# Fitting a minibinder to a deazaflavin-dependent nitroreductase

How can a small protein cover greasy side chains while also satisfying the charges and bare backbone beside them? That was the problem posed by this site on a deazaflavin-dependent nitroreductase from Actinomycetota. Every structure and binding outcome here was computed, and none was measured.

Here is the target: MTRGIPDAETIKAFNSNIVDEFRANGGKVGGPFAGSDLLLLTTTGAKSGRPRLAPLVYLRIDGKMFIVGSFAGADVDPAWVHNLRSDARAHVEVGTDAFDVTARELPPAERDELFPKVAAAAAGFGDYQARTSRVIPLFELQRA

And here is the starting binder, 63 residues with three helices: MTKEEEKEFEKAEEEMIKIIERAFKKNGSLVKTDEDKKILSKIRKKFLDEDPFNILDFLPFRD

A model of the two together, with the target as the first chain:
């Protein structure tokens, strides 16, 4: 089923507005992500040392909060993965709450054990993993 | 960033937007060809600590 095909202008506008919409609406955004569990992650840029903001889907599994470095199945990690590997301290906004975290990258055995639950919670993550030979990393967000 | 670096970042953003548009047109969702994956890798290497376009991590992948 086609959900509508946004043109480039619409895609750019959505990306430019998502942070403001998140903050103005208690952590909720409309459009293709309506009903998604989103957070805003601020990491320290591995190259620049500056704060870098990324809106992400997050998952709550067994009472813990996780983010997934899927980058839509690309063969490279998203920038925030590189940043967290350089400095695991980060800041999150979830709903109307904001707090500091330490992002723990799951070791390979633990990552592989958890990933079936990740894919079950959001089937798209399984599809992303199937599209790449890169092992998509998982990070647990531990409130500081 | 210098003015030159800002222009390069904007060009990379435009390239990523085109990749997303192609994925929607050809595959109905965010799907990457080998060519598009190579473009993303080149952009990633150039802009290590910030993605010029972040939507890829939160595009809908639900049916």
């Amino acid at each position: 089923m086609t959900r509508g095909i946004p043109d480039a202008e619409t895609i750019k506008a959505f990306n430019s507005n998502i942070v403001d919409e998140f903050r103005a609406n208690g952590g909720k955004v409309g459009g293709p992500f309506a009903g998604s569990d989103l957070l805003l992650l601020t990491t320290t840029g591995a190259k620049s040392g500056r704060p870098r903001l990324a809106p992400l889907v997050y998952l709550r599994i067994d009472g813990k909060m996780f983010i997934v470095g899927s980058f839509a199945g690309a063969d490279v990690d998203p920038a925030w993965v590189h940043n967290l590997r350089s400095d695991a301290r980060a800041h999150v906004e979830v709903g109307t709450d904001a707090f500091d975290v330490t992002a723990r990258e799951l070791p390979p055995a633990e990552r592989d054990e958890l990933f079936p639950k990740v894919a079950a919670a959001a089937a798209g993550f399984g599809d992303y993993q199937a599209r790449t030979s890169r092992v998509i990393p998982l990070f647990e967000l531990q409130r500081a | 960033m210098t003015k030159e670096e800002e222009k390069e970042f904007e060009k990379a953003e435009e390239e990523m937007i085109k990749i997303i548009e192609r994925a929607f047109k050809k595959n109905g969702s965010l799907v990457k060809t080998d060519e598009d994956k190579k473009i993303l890798s080149k952009i990633r290497k150039k802009f290590l600590d910030e993605d010029p376009f972040n939507i890829l991590d939160f595009l809908p992948f639900r049916d």

Each variant was built on the running best and compared with it. Edits always refer to the binder, and I'll mark the target's residues as we go.

## The second helix and the tail

The first variant was L40→Y/D63→E. In the second helix, L40 had grazed target A74 and V76, while D63, at the tail, had brushed target R3. The pair left the predicted hold looser than the start's. No reliable pose emerged, so the cause stayed unclear.

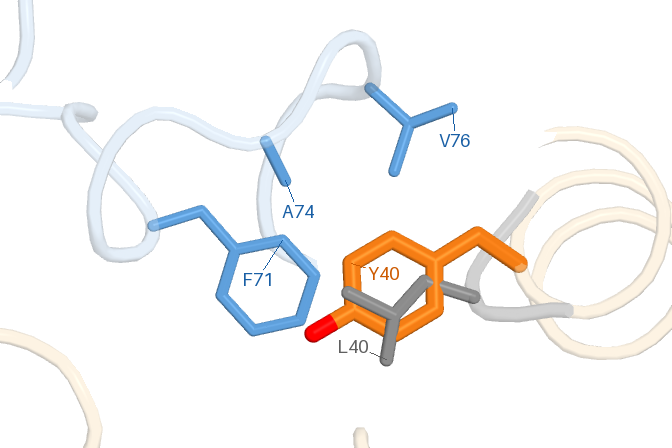
L40→Y beside target F71, A74 and V76, with the old side chain gray, the new one orange and target residues blue. The close-ups each come from a single predicted structure, whose polar contacts are dashed; some don't hold up in repeat predictions, and the text doesn't count them.

Next came R44→Q/D51→F. R44 had lain against target V76, P78 and A79 and hydrogen-bonded to the D77 backbone. Loop residue D51 had touched target F71 and bonded to the A79 backbone. According to the model, binding decreased. The placement was uncertain, but losing either backbone bond could have been responsible.

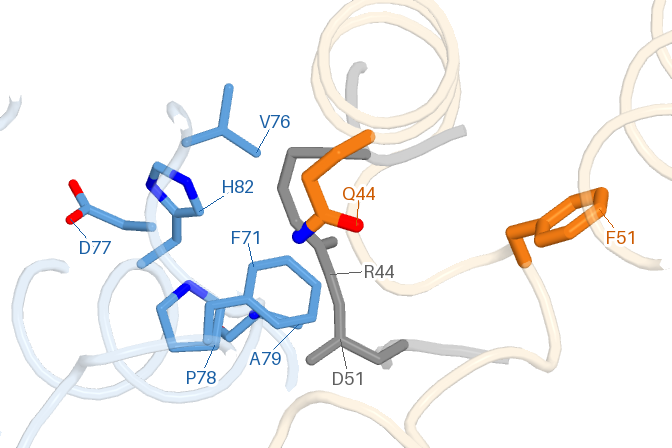
R44→Q/D51→F near target F71, D77, P78 and A79.

## The first helix and the target's amino terminus

In E21→Q/F53→M, E21 of the first helix had bonded to the backbone of target A8, and loop residue F53 had rested on target I11 and N15. The predicted effect was favorable, and this became the running best. Q21 bonded to the backbone of target P6 and touched I5 and I11, while M53 kept the old ring's partners. An amide can donate a hydrogen bond, which may have suited this pose.

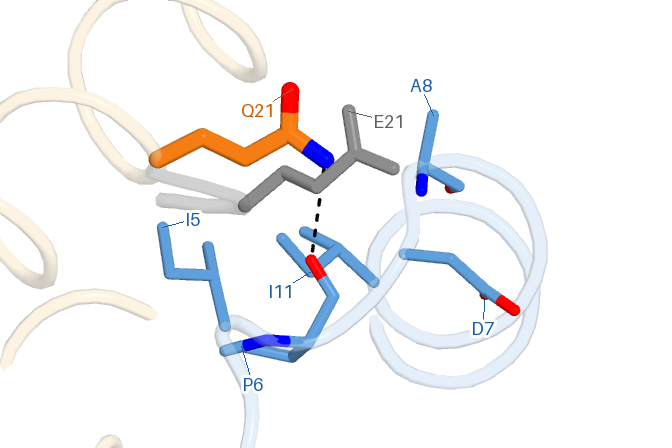
E21→Q beside target I5, P6, A8 and I11.

Q21→E alone then exchanged that amide, with its bond to target P6, for the original carboxylate. The modelled hold became far looser, with no dependable pose. So glutamine mattered in this background, perhaps as a donor to a backbone carbonyl.

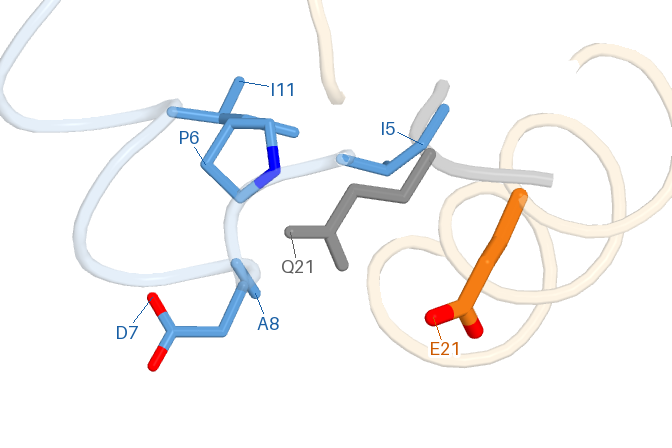
Q21→E alongside target I5, P6, D7 and A8.

## Around the loop into the third helix

D51→M/I55→S replaced the aspartate that met target F71 and A79, and a third-helix isoleucine lying on target F14, N15 and F33. In the model, binding fell sharply. Without a trustworthy pose, I couldn't separate the loss of a polar bond from the loss of hydrophobic cover.

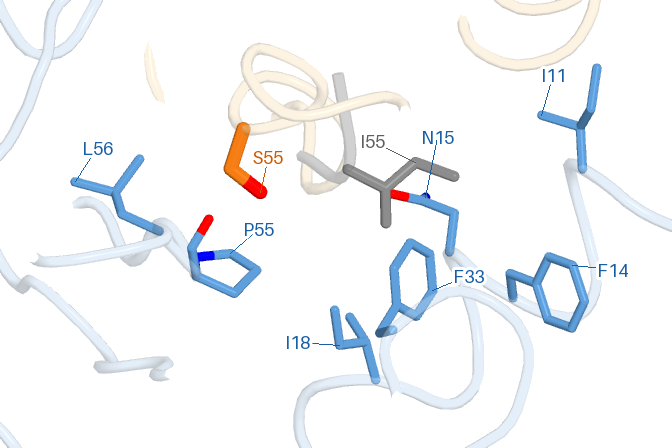
I55→S, laid onto the earlier pose, near target F14, N15 and F33.

D49→L/I55→F changed that same isoleucine along with D49, which had nestled against target G45 through K47 and hydrogen-bonded to K47, S48 and N83. The computed effect was strongly unfavorable, and the binder's position was unresolved. Leucine cannot reproduce an aspartate's side-chain bonds, a plausible cost, though neither edit was isolated.

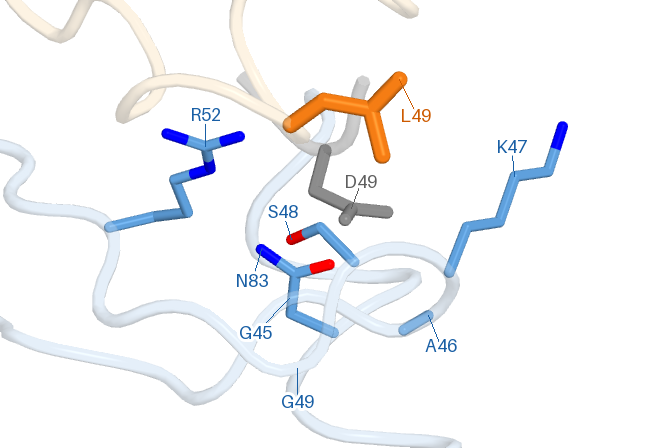
D49→L, placed on the earlier pose, with target K47, S48, R52 and N83.

In K25→E/R44→Y, first-helix K25 had touched target I5, and R44 had bonded to the backbone of target D77. The predicted grip was much looser. No clear pose came back, and either the charge reversal or the loss of arginine's reach might have contributed.

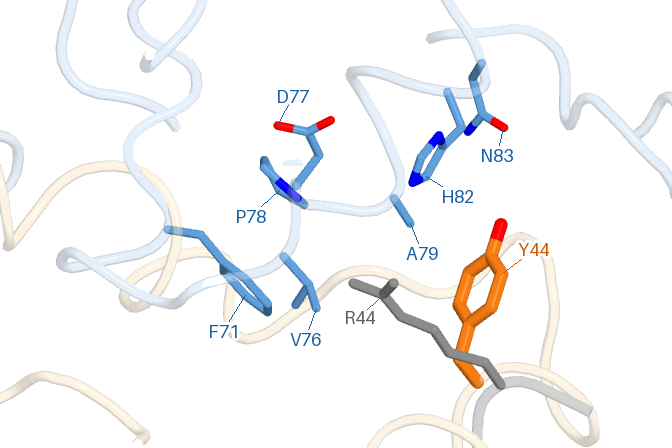
R44→Y, overlaid on the earlier pose, beside target V76, D77 and H82.

N54→E acted at the start of the third helix, where asparagine had touched target P55 and bonded through its backbone to target N15. The model showed decreased binding. E54 lay against target A54 and P55, while binder D57 lost its bond to the backbone of target F71. The longer, charged side chain may have unsettled its neighbors.

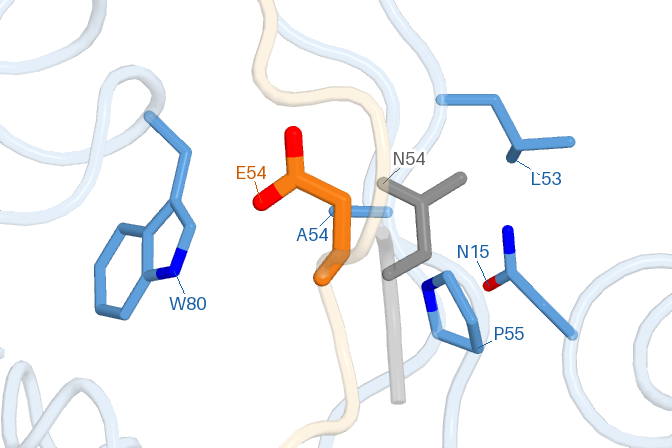
N54→E with target N15, A54 and P55.

Then came L30→S/R44→Q/M53→Y. Loop residue L30 had skimmed target A72, R44 had bonded to target D77, and M53 had covered target I11 and N15. The predicted effect was very unfavorable, with no credible pose. Every R44 replacement had now accompanied a setback, suggesting a role for arginine, although other edits always came along.

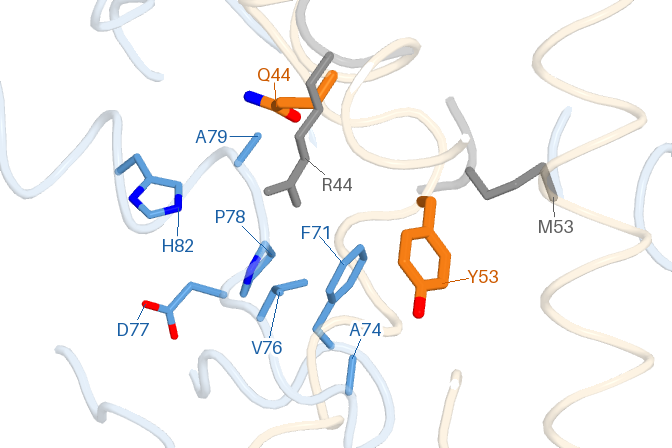
R44→Q/M53→Y, laid onto the earlier pose, with target F71, V76, D77 and P78.

## The target's F71 loop and the nearby aromatic patch

K32→L sat between the first two helices, where lysine had made only glancing contact with target R131. It left the predicted hold far tighter and was carried forward. L32 settled against target A72 and A74, and binder V31 gained contact with target R131. Leucine probably suited those small nonpolar side chains, and removing a positive charge near arginine may also have helped.

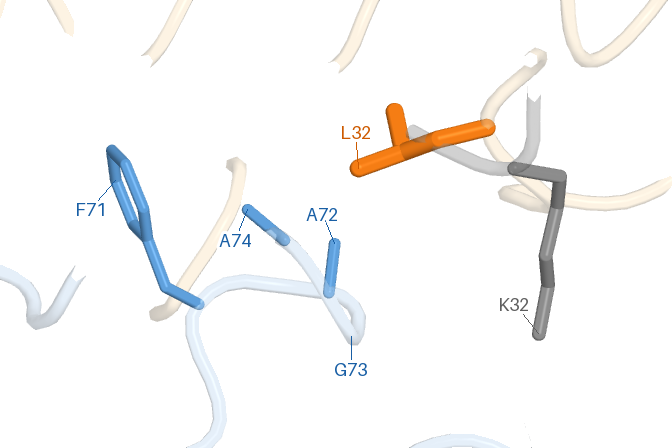
K32→L near target A72 and A74, with the old binder laid onto the new pose.

M53→F/F58→L changed the methionine on target I11 and N15 and a third-helix ring on target F33. According to the model, binding decreased greatly. F53 kept the same partners, L58 touched target I18, F33, P55 and L56, and binder L30 lost target A72. Those contacts hardly explained so large a drop.

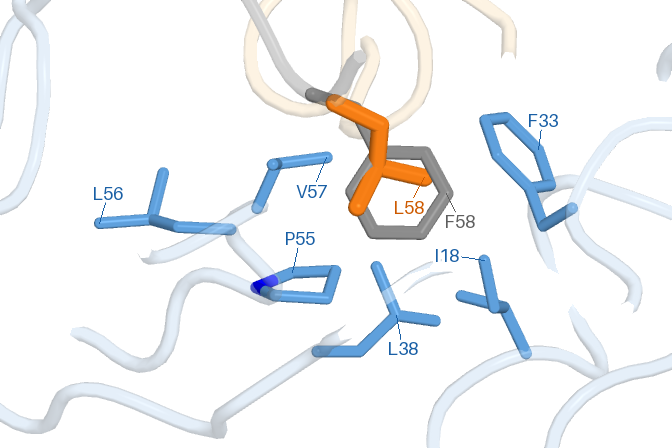
F58→L among target I18, F33, P55 and L56.

M1→D altered the binder's first residue, which had no steady partner on the target. The computed effect was essentially null, and the running best stood. Aspartate found no lasting contact either, presumably because this end lay outside the interface.

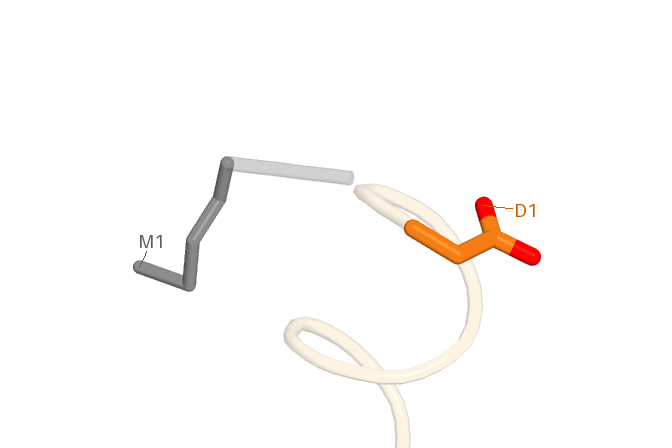
M1→D, with the old binder laid onto the new pose and no target residue close enough to draw.

Now consider Q21→E/L56→F/R62→L. Q21 had met target I5, P6 and I11, and the binder's third-helix L56 had lain on target F71 and A72. In the tail, R62 had only brushed target M1, R3 and A123. The modelled hold tightened, and all three edits entered the running best.

E21 bonded to the backbone of target A8, F56 stayed on target F71 and A72, and L62 reached target P32 and F33. Since Q21→E alone had been costly earlier, the hydrophobic edits may have outweighed it, or the changed background may have accommodated it.

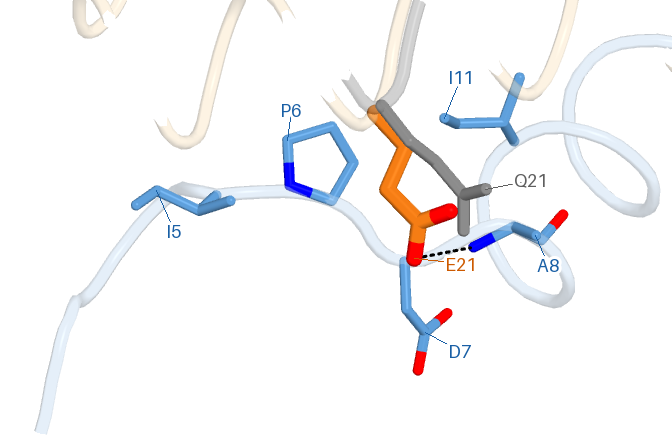
Q21→E beside target P6, D7 and A8.

S41→F/I55→Q changed a second-helix serine that had grazed target V76 and the isoleucine now resting on target F14, N15 and I18. Predicted binding dropped steeply, and the pose shifted. F41 met target V76, Q55 moved to target W80, and binder L32 and K37 lost their packing against target A72 and D75, respectively. A polar residue on a greasy patch, or the added bulk, could have driven the move.

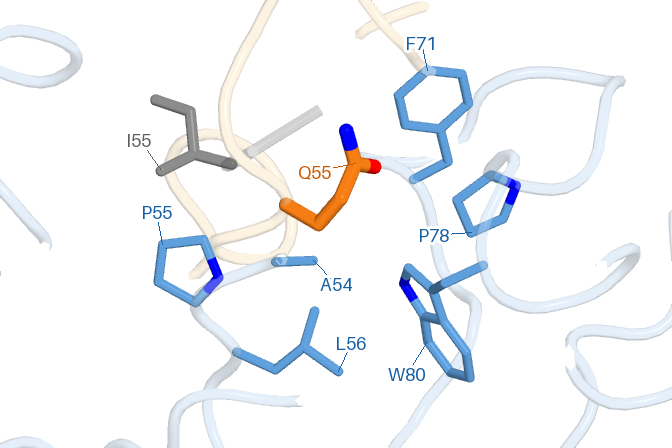
I55→Q near target P55, F71 and W80, with the old binder laid onto the new pose.

## The helix faces and their polar edges

In I20→W/D49→T, first-helix I20 had touched target I11, while D49 had bonded to target K47, S48 and N83 and formed a salt bridge with R52. The expected effect on binding was strongly unfavorable, and no pose could be trusted. Tryptophan may have been too large, or neutral threonine unable to sustain the network.

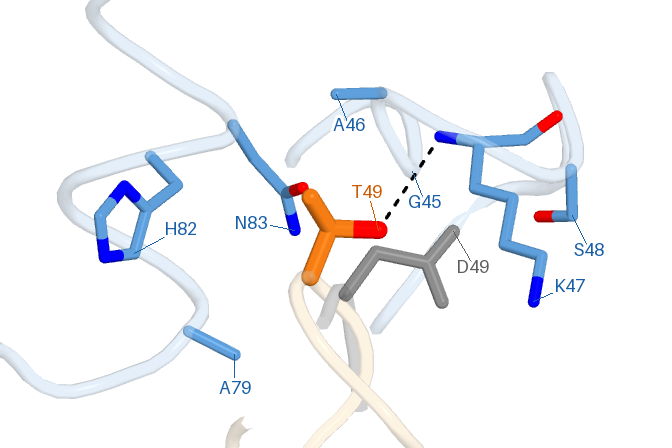
D49→T beside target K47, S48 and N83.

F24→L/S41→F/F56→Y touched every helix. F24 had leaned on target P6, S41 had skimmed target V76, and F56 had covered target F71 and A72. The predicted hold was far looser, with no settled placement. Both variants containing S41→F had fared badly, hinting at crowding without establishing it.

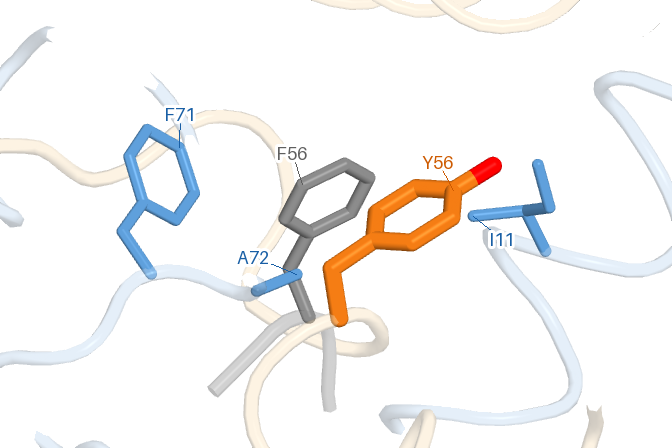
F56→Y with target I11, F71 and A72.

Next was K37→M/L40→A/D51→Y. Second-helix K37 had formed a salt bridge with target D75 and bonded to the backbone of target R131. L40 had touched target F71 and A74, and D51 target F71 and A79. The model showed a large decrease in binding. With the pose undetermined, lost polar bonds and lost packing both remained plausible reasons.

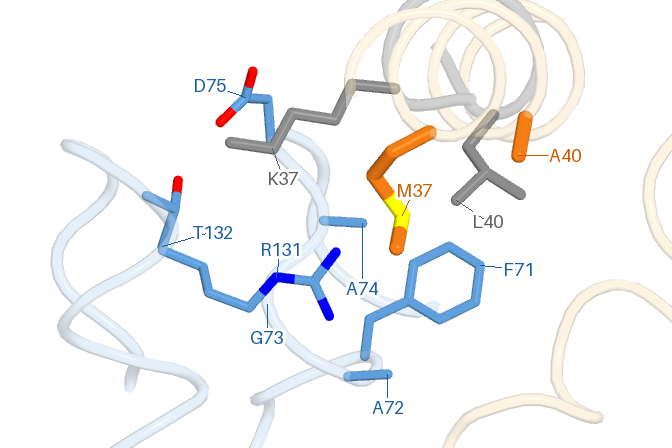
K37→M/L40→A near target F71, A74, D75 and R131.

K37→L changed only that lysine, the link between target D75 and R131. Its predicted effect was heavily unfavorable. L37 touched target G73 and A74 but made neither polar bond. Although binder D34 gained a salt bridge to target R131, binder M16, L30 and V31 lost packing contacts. Lysine's charge and reach probably helped seat this whole region.

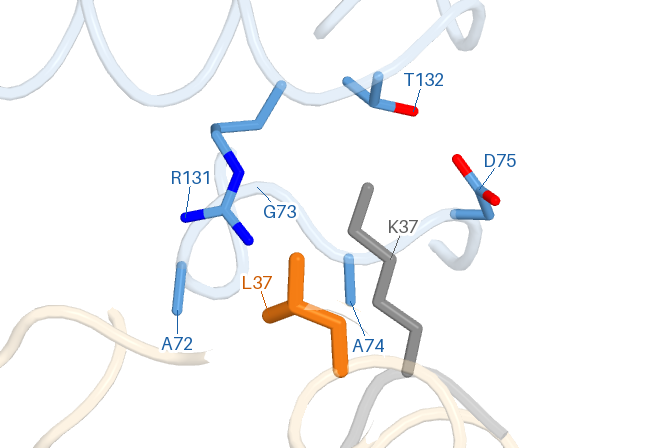
K37→L among target G73, A74, D75 and R131.

I55→F/F58→L moved a ring along the third helix. I55 had met target F14, N15 and I18, and F58 had contacted target F14, I18, F33, P55 and V57. The modelled hold stayed about as it was, and neither edit was kept. F55 lay on target I11 and F14, and L58 on target F33, P55 and L56. The size changes may have offset each other, or the earlier losses involving these edits may have owed more to their companions, D49→L and M53→F.

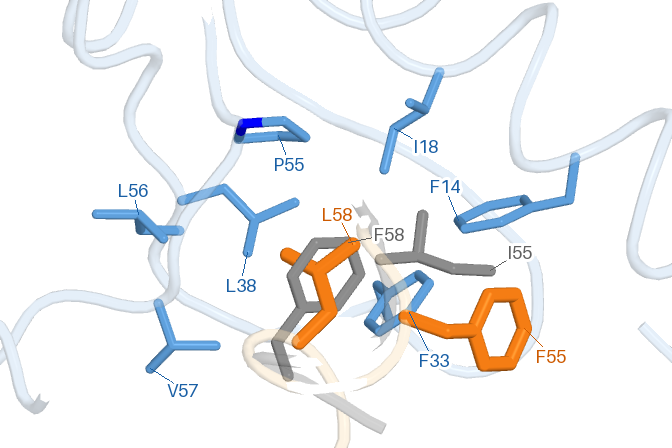
I55→F/F58→L near target F14, I18, F33 and P55.

## The whole interface

The best design overall came from the Q21→E/L56→F/R62→L variant and was predicted to bind far better than the start. With position 21 back at glutamate, its net edits were K32→L/F53→M/L56→F/R62→L.

Here is its sequence: MTKEEEKEFEKAEEEMIKIIERAFKKNGSLVLTDEDKKILSKIRKKFLDEDPMNIFDFLPFLD

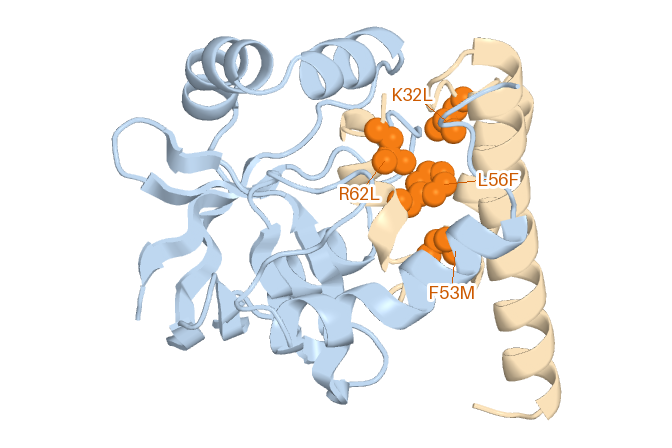
The final complex, with the target pale blue, the binder pale orange and side chains that differ from the start as orange spheres.

So what did this target want? The predictions favored nonpolar side chains on its nonpolar patches, most clearly leucine at binder position 32 against target A72 and A74. Support for binder M53 by target N15, binder F56 on target F71, and binder L62 on target P32 and F33 came only from combined edits. Binder positions 55 and 58 appeared to suit hydrophobic residues, with some freedom over which carried the ring.

Around that packing, the predictions favored specific polar partners, above all binder K37 reaching target D75 and R131. Less directly, they supported keeping binder R44, D49 and D51, bonded respectively to target D77, S48 and A79. Binder position 54 did better with asparagine than glutamate, while position 21 favored glutamine in the one isolated comparison but carried glutamate in the best design.

The predictions argued against trading those polar anchors for grease and, more tentatively, against a polar residue at binder position 55 or a bulky one at 41. They favored adding hydrophobic contact where a side chain had little to do, while leaving the charged anchors in place.